# Reading a nanobody interface, substitution by substitution

A helix tyrosine, with nanobody side chains gathered around its ring, marks this site on 5-carboxymethyl-2-hydroxymuconate Delta-isomerase from Limnobacter.

Target sequence: MPHVTVEYSSNLSTLDVPWVLYKLNQCLVDLDIFQESDIKTRAYRADPFLIGLQDEAVEHAFFVVRVEMLSGRERAVKVQVGQALLRTLEVLRIGLPEVTTQLTVQVQEIEPEIYFKSYTTGD

Starting nanobody: QVQLQESGGGLVQPGGSLRLSCAASGLTSSTYGMGWFRQAPGKEREFVAMISLKSGNTDYADSVKGRFTISRDNGKNTVYLQMDSLKPEDTAVYYCAAASVGRLRYRPRSGKVSWGQGTQVTVSS

Predicted complex (target, then binder):
Amino acid sequence: MPHVTVEYSSNLSTLDVPWVLYKLNQCLVDLDIFQESDIKTRAYRADPFLIGLQDEAVEHAFFVVRVEMLSGRERAVKVQVGQALLRTLEVLRIGLPEVTTQLTVQVQEIEPEIYFKSYTTGD
Amino acid sequence: QVQLQESGGGLVQPGGSLRLSCAASGLTSSTYGMGWFRQAPGKEREFVAMISLKSGNTDYADSVKGRFTISRDNGKNTVYLQMDSLKPEDTAVYYCAAASVGRLRYRPRSGKVSWGQGTQVTVSS
């Protein structure tokens, strides 16, 4: 662990998703609290989507990052993870001109005793 | 089938400049990155620079930041490496590569990276 899920509104049509996933993984590697090969990042494009009631003059978008990690770390470490990822999204300038984009990061914990992992090597 | 063709290598004095080109054909929809690696004699192939084919975003090895610039042609699968302020330690065979951006940066030895034939760059007084 961790598992990282990106969900974003489809009106972010110019988003370089592979680059964003690469930068999120680089951010998590640089924190030096995870094994690199355990960081699994994926993205889902939300189409359709709705923000509020859609009668606003300003176009809105969302970009959400959810990090699932094993419980047992200090609260300060979990805050560090969330803040580092949010700064990464801000540096990437996620968004479009004339679009108000909400960037959010959520850290969730998974109980270690009910998390199961194995490897296969394909043969 | 992905094919990569490098050009622009040669001999240059320290402090000089060269520009490498790499033309790609046959790129798949899963190939979002192109970049450059180099291999000096007796050393392992090392990452130099990469560029996203979708956005033009770039990443560089620390040893070349501020001296090398990777770029691409709009609408074409051709990338360039502008190498300025060249040093003797930049002497190597330079390889063009194509893959997903994460694989290119961190797993270049997997069988999933497409490689060019290489072009020699020699920096010598």

That tyrosine is the target's Tyr22, which shares its helix with Pro18 and Trp19, while Asp16 lies in the preceding loop. The binder approaches through its variable loops, CDR1, CDR2 and CDR3. Residues are numbered sequentially, not by an antibody scheme.

The structures and binding effects here are computed, not measured, and may be mistaken. Each step changes the binder and is compared with the parent sequence, the best design up to that point.

## Around the helix and its preceding loop

Step 1. What does V101F, in CDR3, do?

Result: A large predicted gain. The binder's Val101 rests against target Trp19 and Tyr22, and phenylalanine keeps both while reaching Pro18. Its ring probably covers this nonpolar patch more fully, although binder Ser52 loses touch with Trp19. V101F is carried forward.

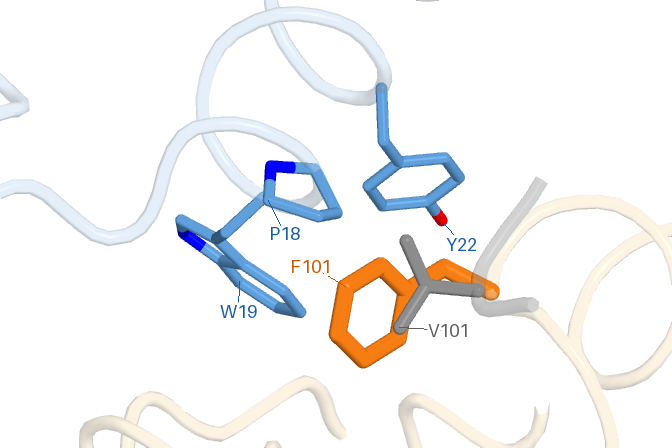
V101F, with the old side chain in gray, the new one in orange, and target Pro18, Trp19 and Tyr22 in blue. Throughout, dashed lines are the polar contacts of just the one model drawn; the text follows the consensus of the predictions, so the two can differ.

Step 2. How does S52N+F101W+R105K, spanning CDR2 and CDR3, fare?

Result: It underperforms badly in silico. In the parent sequence, Ser52 hydrogen-bonds to target Asp16, Phe101 covers the nonpolar patch, and Arg105 leans on target Tyr22. The variant cannot be placed reliably, and this step alone cannot assign blame. It is discarded.

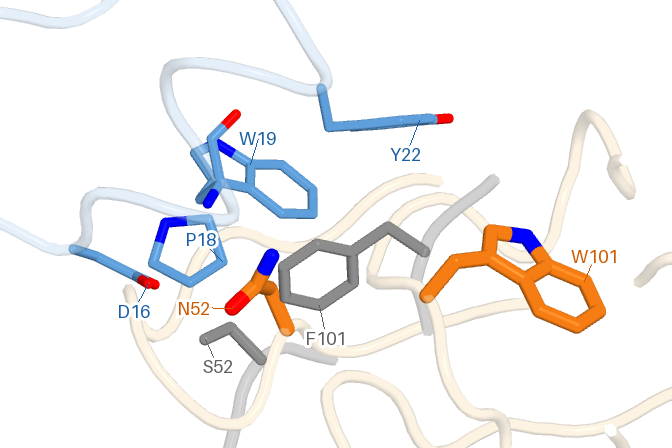
F101W and S52N laid onto the parent's pose, beside target Asp16, Pro18, Trp19 and Tyr22.

Step 3. What about S52D alone, in CDR2?

Result: It is predicted to be strongly deleterious, so serine stays. The serine hydroxyl bonds to target Asp16, whereas aspartate would bring one negative charge up against another. Repulsion is a likely explanation, though there is no dependable structure to show it.

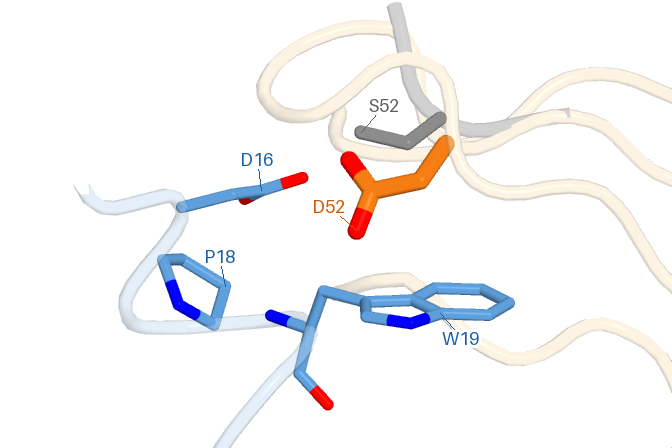
S52D laid onto the parent's pose, near target Asp16, Pro18 and Trp19.

Step 4. What happens with F101W by itself?

Result: The modelled interaction gets much weaker. Phenylalanine fits against target Pro18, Trp19 and Tyr22, but with tryptophan no clear binding arrangement emerges. The larger indole may be too bulky for the space, and it could be enough to explain step 2. The binder keeps Phe101.

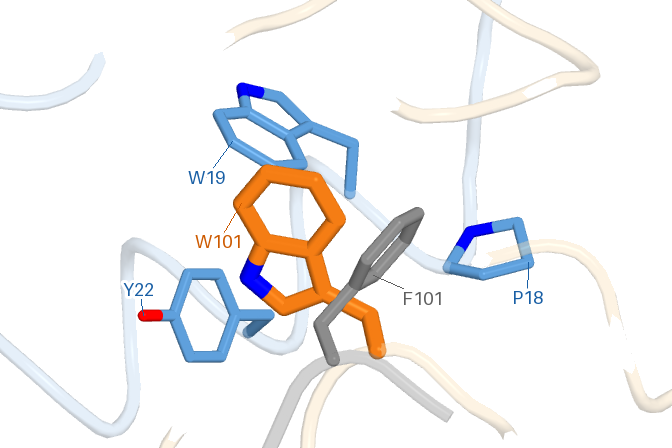
F101W superimposed on the parent's pose, with target Pro18, Trp19 and Tyr22.

Step 5. How does CDR2 respond to M50E?

Result: The variant is a far poorer predicted binder and is dropped. Methionine lies against the rings of target Trp19 and Tyr22. Glutamate leaves the docking uncertain, plausibly because burying a charge there strips away its water without offering a partner.

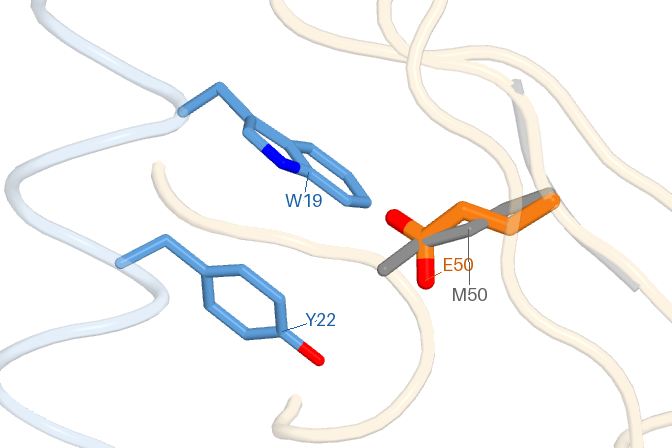
M50E laid onto the parent's pose, next to target Trp19 and Tyr22.

## The polar rim

Step 6. What follows from Y106N, in CDR3?

Result: A predicted loss, so tyrosine remains. Binder Tyr106 sits against target Tyr22 and hydrogen-bonds to Gln26. Asparagine does neither and only grazes target Glu36, which suggests that it is too short for the job.

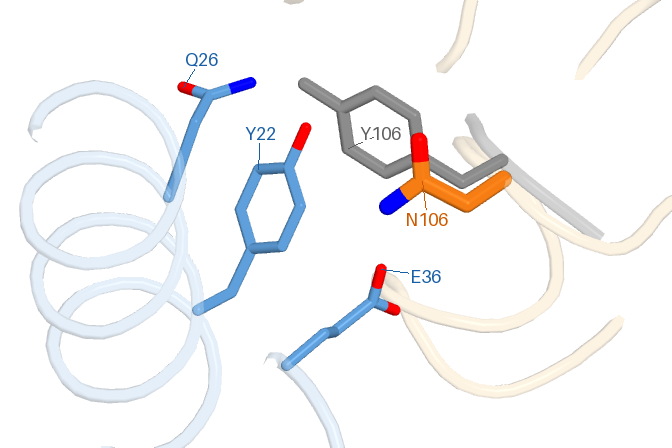
Y106N with target Tyr22, Gln26 and Glu36.

Step 7. How does N57V, in CDR2, compare?

Result: It underperforms by a wide margin in silico and is set aside. Asparagine rests on target Trp19, while the valine variant has no trustworthy pose. The contacts do not explain why, but a nonpolar side chain is evidently no automatic match for an aromatic neighbour.

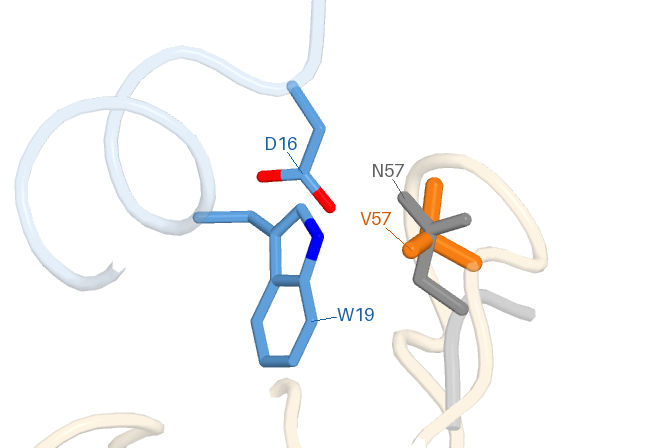
N57V near target Asp16 and Trp19.

Step 8. What is the effect of T58D+G102K+R107I, across CDR2 and CDR3?

Result: A large predicted loss, leaving the parent sequence unchanged. Binder position 58 only brushes target Trp19, before and after. Lys102 gains a salt bridge to target Glu36, where glycine merely grazed Tyr22, but Ile107 gives up arginine's bridge to that same glutamate and finds no stable contact. Binder Asp59 also loses its hydrogen bond to Tyr22. The new bridge apparently cannot offset the rest, though the individual effects are unresolved.

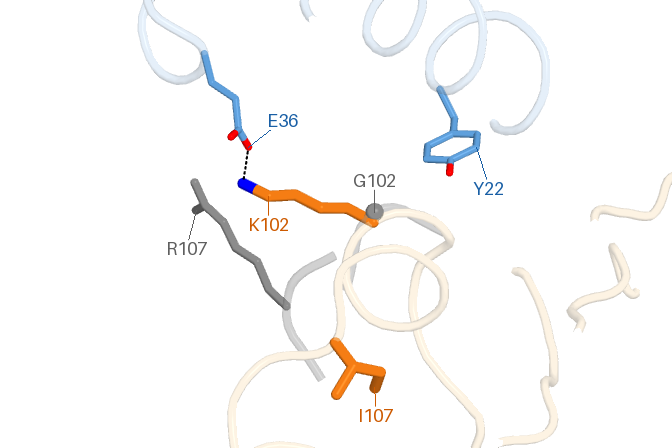
G102K and R107I with target Tyr22 and Glu36.

Step 9. And S52Y+S55A+R107Y, in the same loops?

Result: The modelled interaction weakens sharply, and none of these is kept. Binder Ser52 and Ser55 hydrogen-bond to target Asp16, and Arg107 pairs with target Glu36. Replacing the small hydroxyl side chains and the positive charge together may be why no convincing complex forms.

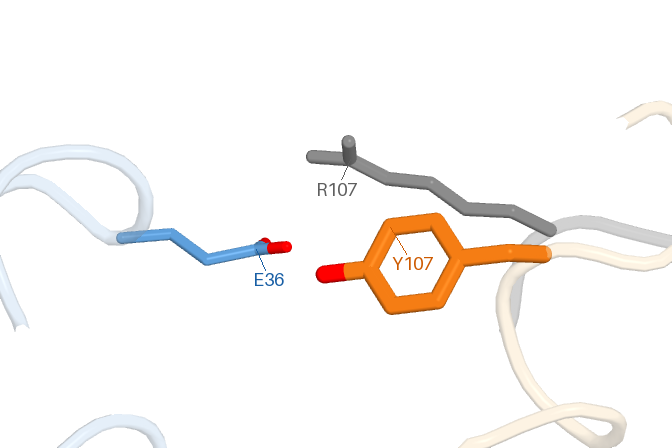
R107Y laid onto the parent's pose, beside target Glu36.

Step 10. What does D59E, in CDR2, change?

Result: It is predicted to be beneficial. Aspartate hydrogen-bonds to target Tyr22. Glutamate keeps that bond, settles against the ring, and adds a hydrogen bond to target Gln26 and a salt bridge with Lys23. An extra methylene seems to bring the same charge within reach of new partners. D59E joins the parent sequence.

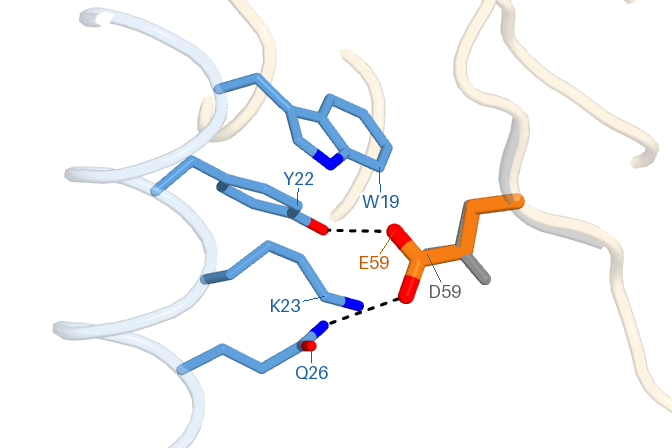
D59E among target Trp19, Tyr22, Lys23 and Gln26.

Step 11. How does Y32E+K54Q+G102A, with a substitution in each CDR, perform?

Result: It outperforms the parent sequence in silico, and all three substitutions are carried forward. Binder position 32 still touches target Pro18, position 54 still bonds to the backbone of target Leu15 and lies against Asp16, and position 102 still skims target Tyr22. These unchanged contacts neither explain the gain nor single out its source.

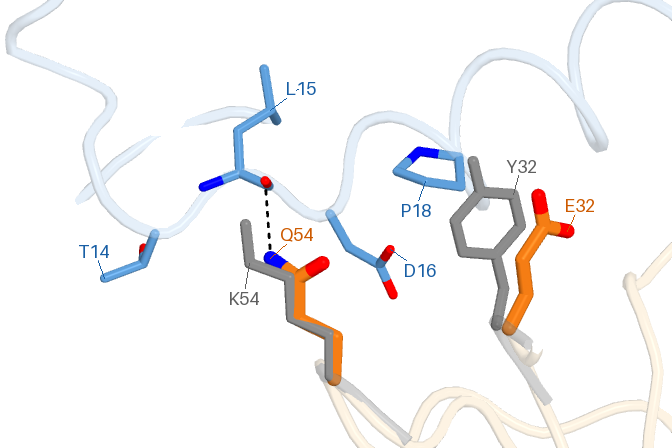
K54Q and Y32E with target Thr14, Leu15, Asp16 and Pro18.

## The neighbours of target Tyr22 and Asp16

Step 12. What does Y106V do in CDR3?

Result: It gives a poorer predicted binder and is not retained. Valine loses tyrosine's contact with target Tyr22 and its bond to Gln26, with nothing lasting in their place. Like asparagine, it probably lacks the reach.

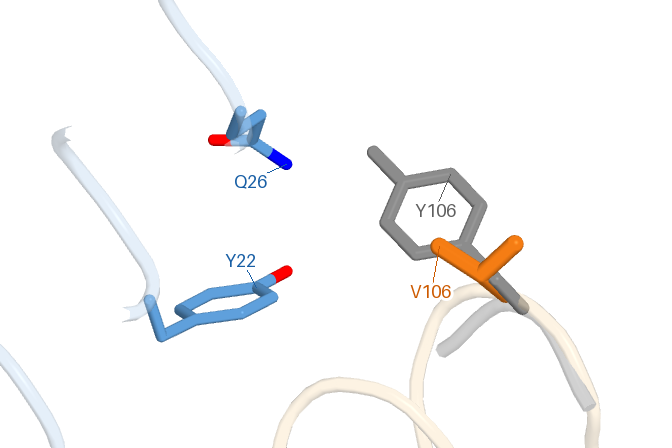
Y106V beside target Tyr22 and Gln26.

Step 13. How does S52D behave in the current parent sequence?

Result: The predicted loss is again large, and Ser52 stays. Replacing the hydroxyl that bonds to target Asp16 once more leaves the complex ill-defined. The same outcome in both backgrounds supports a local conflict of charges.

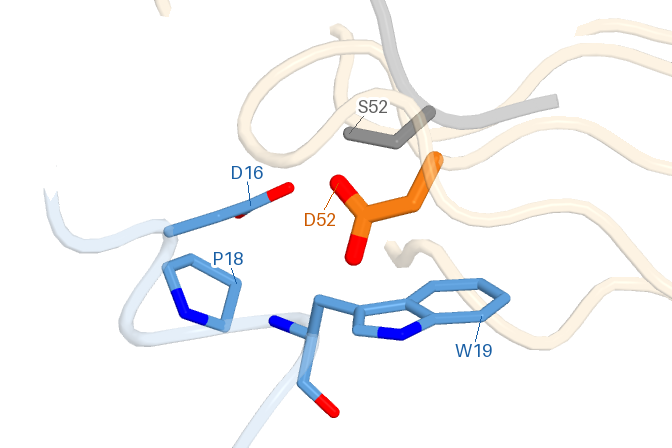
S52D overlaid on the current parent's pose, with target Asp16, Pro18 and Trp19.

Step 14. What comes of Y106F, which removes only a hydroxyl?

Result: The modelled interaction gets weaker. Phenylalanine preserves the contact with target Tyr22 but cannot hydrogen-bond to Gln26. Asparagine and valine lose that bond too, suggesting that a hydroxyl held at the end of a ring matters here. The binder retains Tyr106.

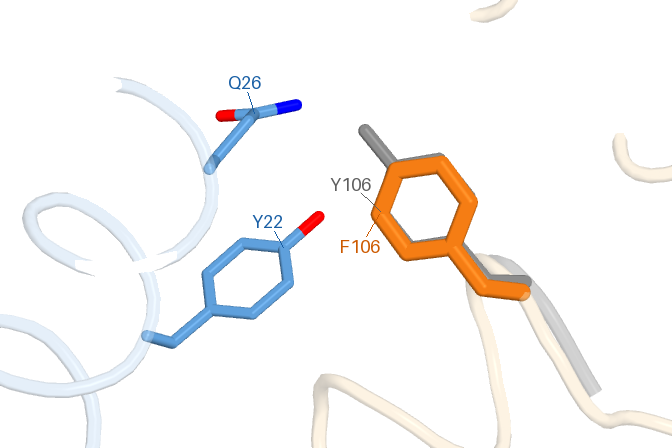
Y106F with target Tyr22 and Gln26.

Step 15. What if F101V restores the starting residue in CDR3?

Result: The reversal is predicted to be deleterious, so phenylalanine stays. Valine still meets target Trp19 and Tyr22 but lets go of Pro18, while binder Ser52 regains its contact with Trp19. This mirrors step 1 and supports the idea that reaching Pro18 is the more valuable contact.

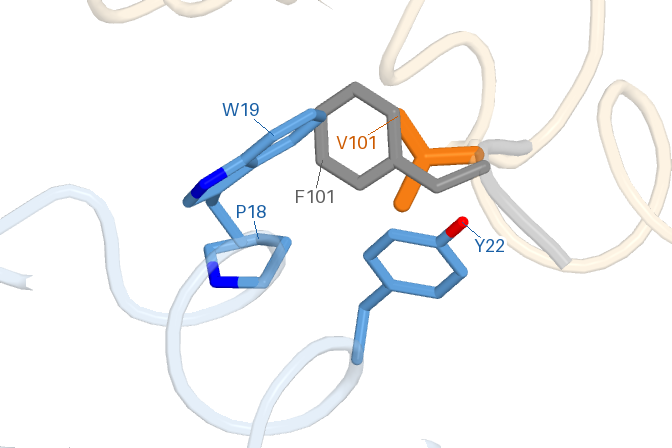
F101V against target Pro18, Trp19 and Tyr22.

Step 16. Where does E59Y, in CDR2, lead?

Result: To a much poorer predicted binder, which is discarded. Glutamate engages target Tyr22, Lys23 and Gln26, whereas the tyrosine variant cannot be positioned with confidence. A bulky, neutral ring cannot supply the salt bridge and may crowd this polar cluster.

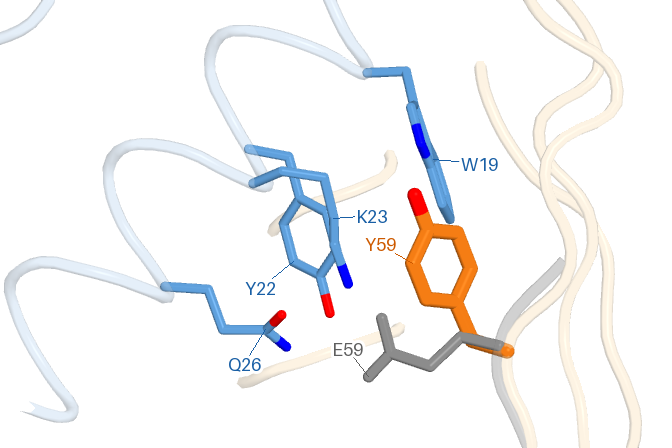
E59Y laid onto the parent's pose, with target Trp19, Tyr22, Lys23 and Gln26.

Step 17. What does S55R do in CDR2?

Result: It underperforms in silico and is not adopted. Serine hydrogen-bonds to target Asp16. Arginine still touches Asp16, but it bonds instead to the backbone of target Ser13 and Thr14 and lies along Thr14, while binder Asn57 picks up a bond to Asp16. These additions may not repay the lost serine bond and the cost of ordering a long side chain.

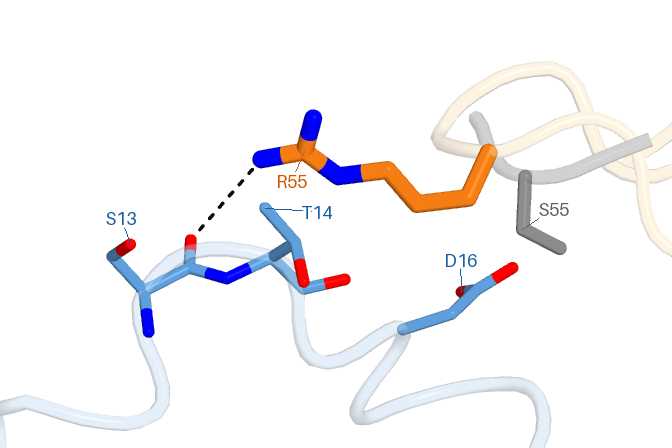
S55R near target Ser13, Thr14 and Asp16.

## The whole interface

The best design is the one from step 11, carrying Y32E+K54Q+D59E+V101F+G102A. It is a far better predicted binder than the starting nanobody, and its interface is modelled with confidence.

Final sequence: QVQLQESGGGLVQPGGSLRLSCAASGLTSSTEGMGWFRQAPGKEREFVAMISLQSGNTEYADSVKGRFTISRDNGKNTVYLQMDSLKPEDTAVYYCAAASFARLRYRPRSGKVSWGQGTQVTVSS

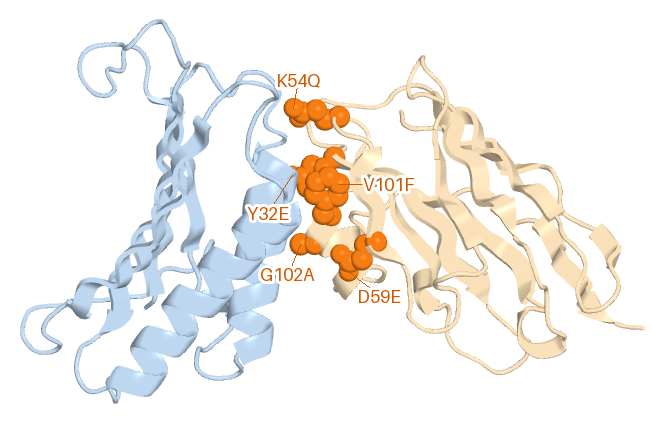
The final complex, with the target in pale blue, the binder in pale orange, and side chains that differ from the start as orange spheres.

Over the target's Pro18, Trp19 and Tyr22, the predictions favor nonpolar cover of a particular size: phenylalanine at binder position 101, ahead of valine or tryptophan, with Met50 alongside. Toward target Tyr22, Lys23 and Gln26, they favor polar groups with reach, supplied by binder Glu59 and Tyr106. At target Asp16, they favor the small hydroxyl side chains of binder Ser52 and Ser55.

Binder Asn57 is worth keeping against target Trp19. So, more tentatively, is Arg107 opposite target Glu36, since it changes only in combinations. The binder's Glu32, Gln54 and Ala102 are supported only as a group.

In the binder, the predictions argue against acidic residues at 50 or 52, valine at 57, tyrosine at 59, arginine at 55, and losing the hydroxyl at 106.